Engineer: A tryptophan on a strand stands out at this site on the small ribosomal subunit protein bS6, from Planctomycetota.

The target is: MTTTEIRNGKYEAMFLFPQAASADLTAAIDHIKECLSKGDATLCSLVKWDERRLAYDVKGNKRGVYFLTRFTADTRKVKEIERDCRLSEKMLRALIVRNDELTDEQMSNVEAAQRTADEVKLREDAPATSEE

The starting nanobody is: QVQLQESGGGLVQAGGSLRVSCAASGRGSRLLITAWFRQAPGKEREFLAAMLWFDIPFYGDSVRGRFTISRDYAKNSVDLQLDGLRPEDTAVYYCAAKRSLSGARPASAYKYWGQGTQVTVSS

In silico complex, binder last:
């Protein structure tokens, strides 16, 4: 019996969906869980982070819905999750990063990390024309 | 090892403008949030703005409407345009960066710091 390798990593991920996903958040969340299952990930927390105007158009979308997640997974399987996210027809973007410095409490904490979106909405007049 | 270099500070009259730039260099690691803080003498560092992932701008309460954060891809920099400057904006302006997705406001969340650039606003 040999049990000497440590392979699990702690991850944060930001997932971006089209604004239309806000009409059925359960479907977007289920899709995230499906992608995570490709790497046998253990989901620790998931929260809708924000709905907001995008800095530039993404696949014809001007607004989107962001989800912040934290999960653990075998570090060797995370590329399968990333591949599934890249091939997704439902997501616009995904960003997955390893952060082993998070505590177990932080991994499970569902509170928003920052209160940013309402402040920025007041500045979302057309960026190219707001100065002129 | 990531290094941050601020530039663009200086002396300007009240009502004027400056652009401060934060260039990142060094090996390899993806910086996910780059932020600007300032610190006046005898005061704590104050969060001004951050460029979040996916180029999302995020602003602190005190500078909403006056300062604009942007990314300059040619210089690989995150810039802060300072408009409508007043004497109380006089401070050292610091660039900071981190590799994690959450915690954009607290200075303690940032691992990498530049040396700062002085902005002085005269009457």

How do they meet?

Analyst: Every structure and outcome here is a computed prediction, with nothing measured at the bench. Numbering runs sequentially along each chain, without an antibody scheme. That tryptophan is target W49, touched by binder L52, W53 and I56 in CDR2. Binder F54 lies against target R93 and L95, while L101 and S102 in CDR3 hydrogen-bond to target E12.

Engineer: What do L52F and R99Q do to the starting binder?

Analyst: The mutant is predicted to bind more weakly. F52 still rests on target W49, and Q99 in CDR3 only grazes target V97, as the arginine does. However, the pose moves and binder L101 leaves V97. The larger ring may nudge the binder aside, but the two mutations cannot be separated.

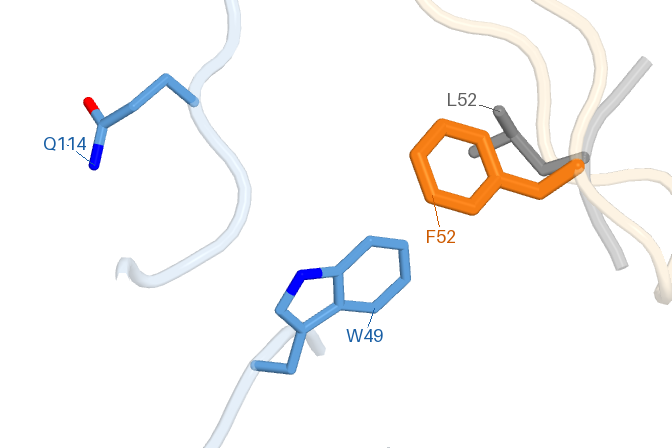
L52F beside target W49 and Q114, with the old side chain gray, the new one orange and target residues blue. The close-ups each come from a single predicted structure, whose polar contacts are dashed; the description keeps to bonds found in a majority of the models.

Engineer: And F54W, in CDR2?

Analyst: It makes a far better predicted binder and becomes the incumbent. The tryptophan keeps the phenylalanine's partners, target R93 and L95, and also reaches M14, L16, Y66 and A94. Its broader ring probably covers this largely hydrophobic patch more fully, outweighing binder L101's loss of contact with L95 as the pose adjusts.

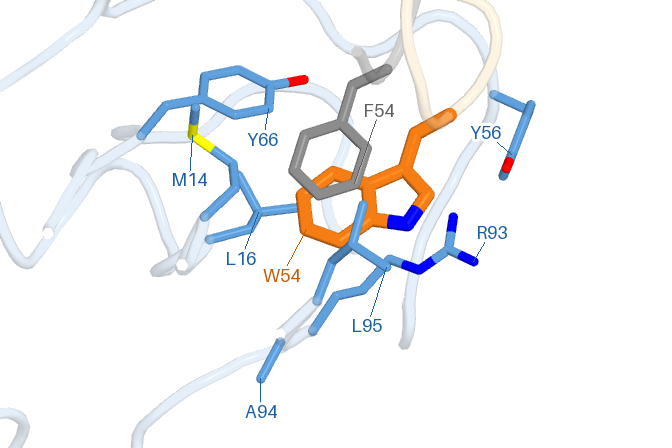
F54W among target M14, L16, Y56, Y66, R93, A94 and L95.

Engineer: What about the next residue along, with D55T?

Analyst: This mutant is predicted to bind far more weakly. Binder D55 lies against target Y56, whereas with threonine no reliable pose emerges. The aspartate's charge or its influence on the CDR2 turn may matter, though that contact alone does not explain the drop.

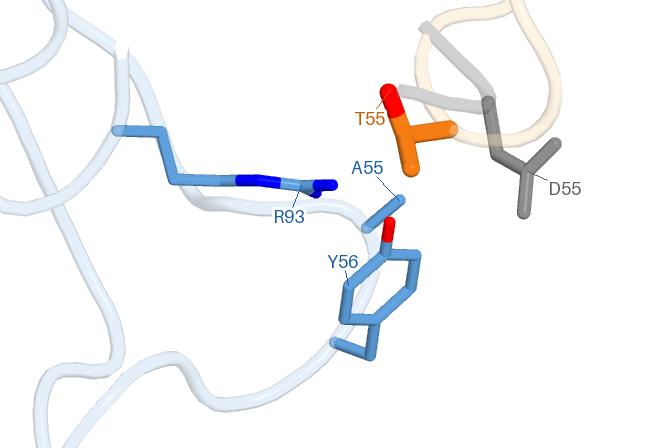
D55T laid onto the earlier design's pose, near target A55, Y56 and R93.

Engineer: How do W54R and I56Y fare together?

Analyst: They give a much poorer predicted binder, which cannot be placed with confidence. Arginine replaces the ring covering the hydrophobic patch and could bring positive charge near target R93. Tyrosine adds bulk where I56 fits against target W49, R52 and Y66. Either could be responsible.

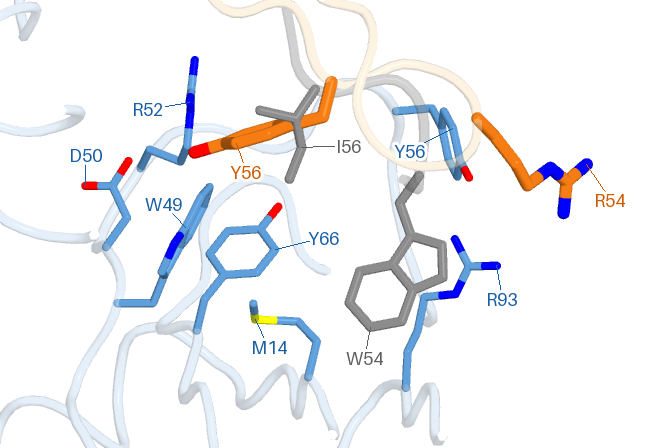
W54R and I56Y laid onto the earlier design's pose, with target M14, W49, D50, R52, Y56, Y66 and R93.

Engineer: Suppose the binder carries I56W and Y59F.

Analyst: It is expected to bind much more weakly, and its pose is again uncertain. Binder Y59 has no stable target contact in the incumbent, so I suspect that tryptophan crowds the space I56 occupies by target W49, R52 and Y66. The lost hydroxyl at 59 could still contribute.

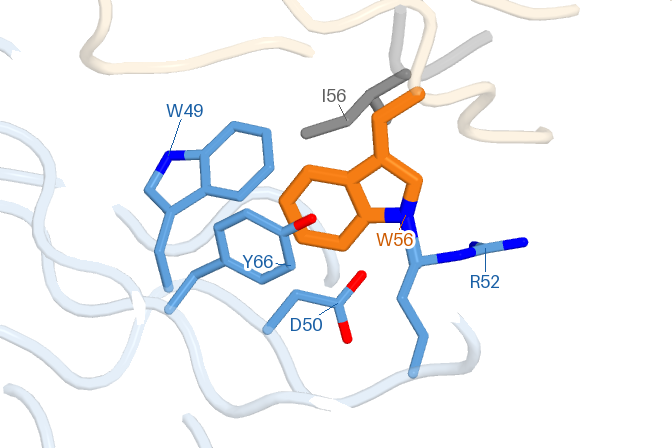
I56W next to target W49, D50, R52 and Y66.

Engineer: In CDR3, what comes of S102A with R105P?

Analyst: A poorer predicted binder. Serine hydrogen-bonds to target E12 and R70, while alanine, lacking the hydroxyl, merely brushes them and T116. P105 settles against target E119, which the arginine hardly reaches, and the pose changes. The missing hydrogen bonds are a plausible cost, although proline may also distort the loop.

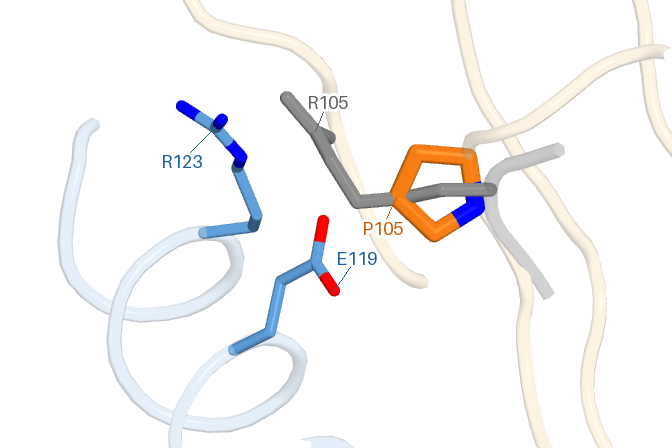
R105P near target E119 and R123.

Engineer: Take L32Y in CDR1 together with I56V.

Analyst: That mutant is predicted to bind more tightly and takes over as the incumbent. Both residues keep their target partners: L95 and V97 for Y32, and W49, R52 and Y66 for V56. In the adjusted pose, binder W53 gains target Y66 and binder F58 reaches W49 and A113, though S102 loses its backbone hydrogen bond to target E12. The smaller valine may let CDR2 sit closer, but the credit belongs to the pair.

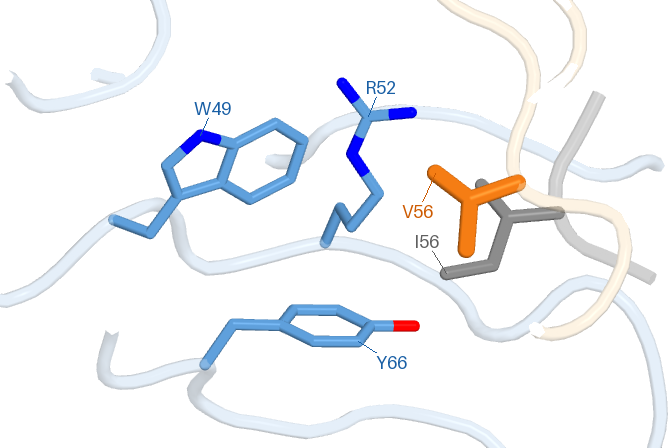
I56V with target W49, R52 and Y66.

Engineer: What does R30N do by itself?

Analyst: Predicted binding stays about the same, so the incumbent remains. Neither side chain at this CDR1 position holds a lasting contact with the target, which probably explains the indifference.

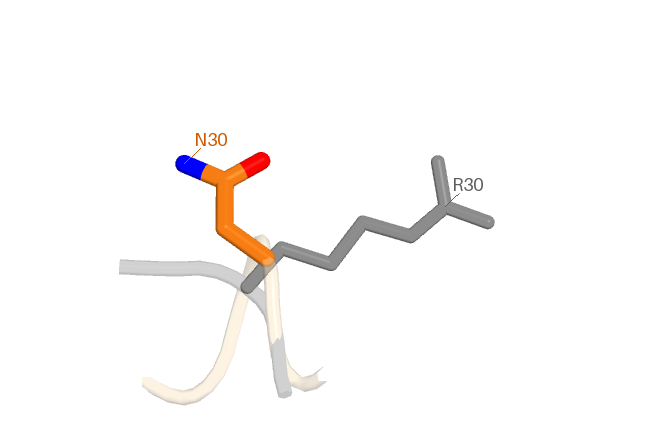
R30N, with no target residue close enough to draw.

Engineer: And Y32H, in the same loop?

Analyst: It is a comparable predicted binder and is not carried forward. Histidine lies on target L95 and V97 just as tyrosine does, suggesting that either ring covers them adequately.

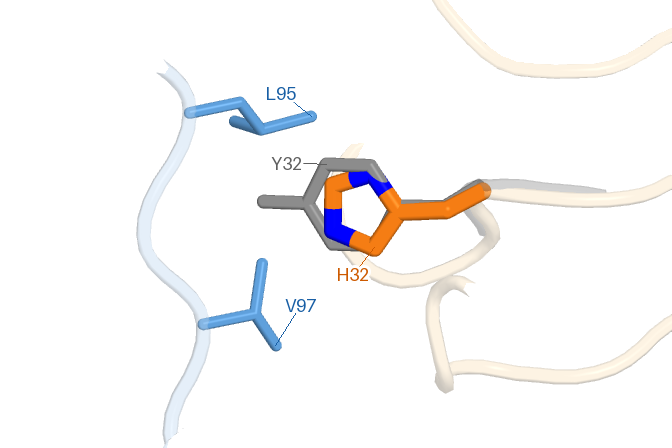
Y32H beside target L95 and V97.

Engineer: What happens with lysines in CDR3, S102K and R105K?

Analyst: The mutant is predicted to bind far more weakly, with no trustworthy pose. Binder R105 only skims target Q114, but S102 hydrogen-bonds to target E12 and R70. A long, positive lysine might suit E12, yet it could be cramped there and repelled by R70. That is my likelier explanation, although neither mutation appears alone.

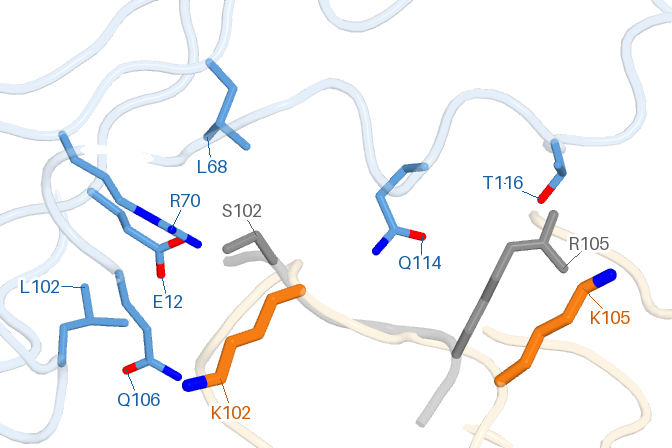
S102K and R105K with target E12, L68, R70, L102, Q106, Q114 and T116.

Engineer: How about F58W and L101W in the binder?

Analyst: The result is a far poorer predicted binder. W58 retains target W49 and A113. W101 keeps the backbone hydrogen bond to target E12, but packs against M14 and L68 instead of E12, A13, L95 and V97. As the pose shifts, binder Y32 loses L95 and V97, and W53 trades W49 for V97. The ring at 101 may be too large for the leucine's place, though W58 could share the blame.

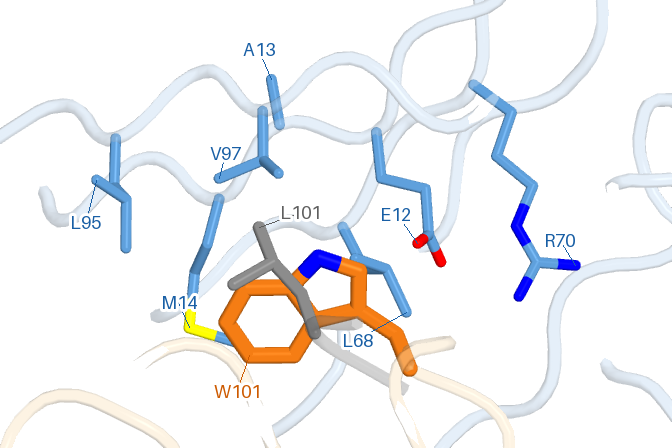
L101W among target E12, A13, M14, L68, R70, L95 and V97.

Engineer: Where do W53Y and Y59N in CDR2 lead?

Analyst: To much weaker predicted binding, in an altered pose. W53 spans target M14, W49, Y66 and L95, whereas tyrosine keeps only L95. Binder Y59, which in this incumbent rests on target T116 and D118, loses that contact as asparagine. Both mutations shrink the aromatic surface on offer, and both may cost something.

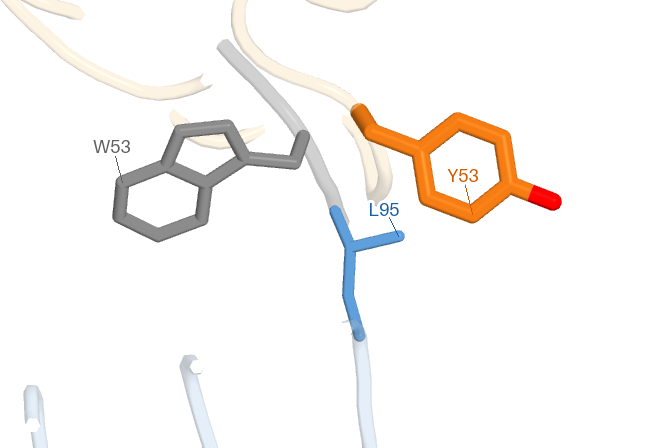
W53Y beside target L95, with the old binder laid onto the new pose.

Engineer: What if R30N comes with G103P, in CDR3?

Analyst: This is a better predicted binder and the new incumbent. Neither position steadily touches the target before or after, but neighbouring S102 gains a backbone hydrogen bond to target R70. Since R30N alone changes little, proline is the likely contributor, perhaps stiffening a loop that glycine leaves flexible.

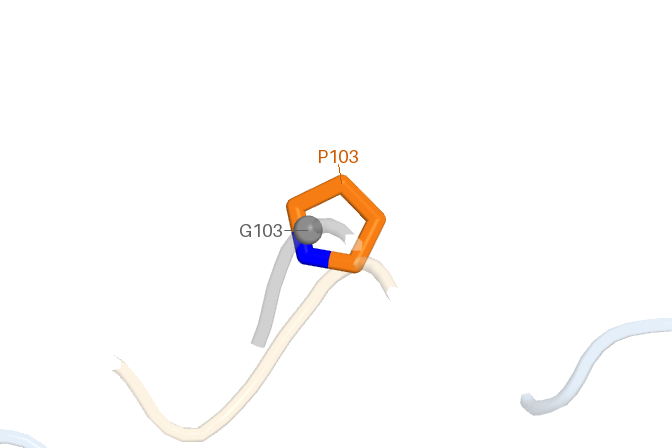
G103P, with no target residue near enough to show.

Engineer: What is the effect of W54L with L101V?

Analyst: Together they are predicted to bind far more weakly. Of the tryptophan's patch, L54 retains only target R93. V101 touches target E12, M14 and L95 but loses A13, V97 and the backbone hydrogen bond. The binder shifts, with W53 moving from target W49 toward R93 and A94, and F58 leaving W49 and A113. The smaller side chains probably underfill their sites.

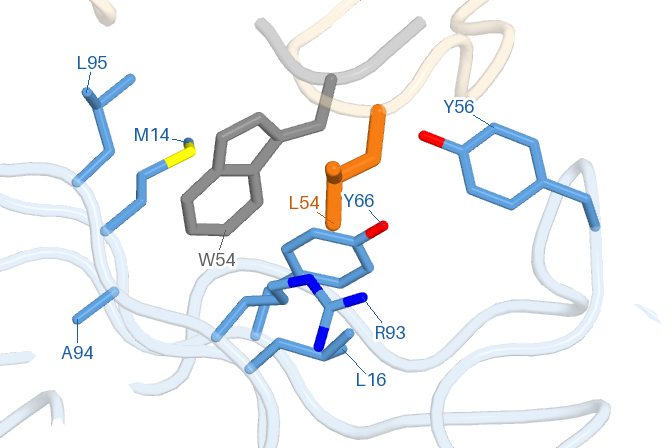
W54L among target M14, L16, Y56, Y66, R93, A94 and L95.

Engineer: And V56I with S100T?

Analyst: The mutant is a poorer predicted binder. Isoleucine keeps target Y66 but loses R52, while T100 in CDR3 packs against target E12, which serine barely reaches. In the changed pose, binder R99 gains a backbone hydrogen bond to target N99 and binder P103 meets W49, but S102 loses its backbone bond to R70. Either added methyl group might unsettle the fit.

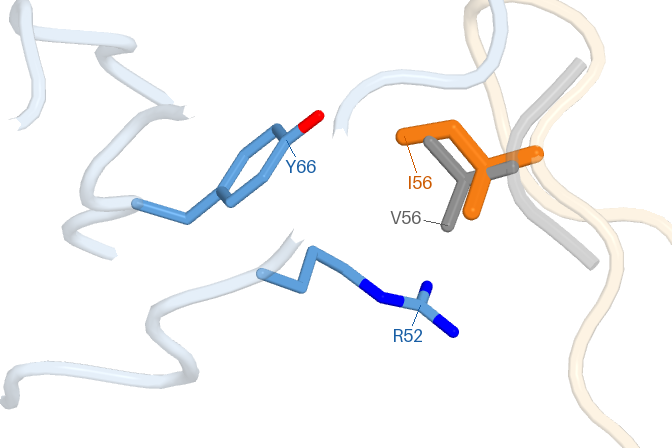
V56I next to target R52 and Y66.

Engineer: Which design comes out best overall?

Analyst: The one carrying R30N, L32Y, F54W, I56V and G103P. It is predicted to bind far more tightly than the start, with a confidently modelled interface that includes a salt bridge from binder K111 to target E101.

Its sequence is: QVQLQESGGGLVQAGGSLRVSCAASGRGSNLYITAWFRQAPGKEREFLAAMLWWDVPFYGDSVRGRFTISRDYAKNSVDLQLDGLRPEDTAVYYCAAKRSLSPARPASAYKYWGQGTQVTVSS

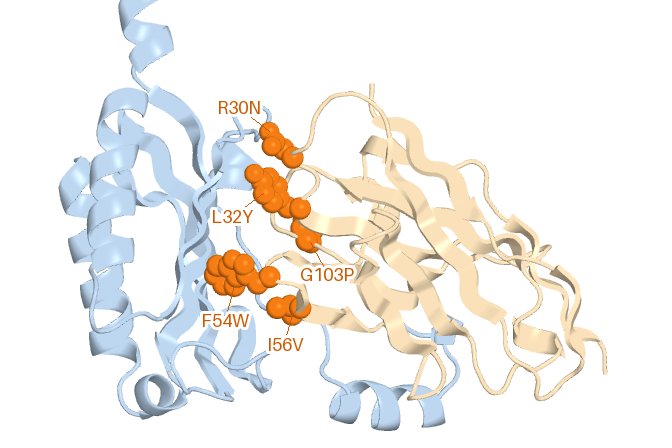
The final complex, with the target pale blue, the binder pale orange and side chains that differ from the start as orange spheres.

Engineer: So what does this target want from a binder?

Analyst: The predictions favor broad aromatic cover from CDR2: tryptophan at 54 over target M14, L16, Y66 and R93 to L95, tryptophan at 53 reaching W49, and phenylalanine at 58 beside W49. They favor keeping aspartate at 55 and a compact aliphatic residue at 56, with tyrosine or histidine at 32 over target L95 and V97. In CDR3 they favor leucine at 101, a small hydrogen-bonding serine at 102 facing target R70, and probably proline at 103.

They argue against threonine at 55. Less certainly, because the evidence comes from paired mutations, they argue against shrinking 53 or 54, placing large rings at 56 or 101, and giving up the serine at 102.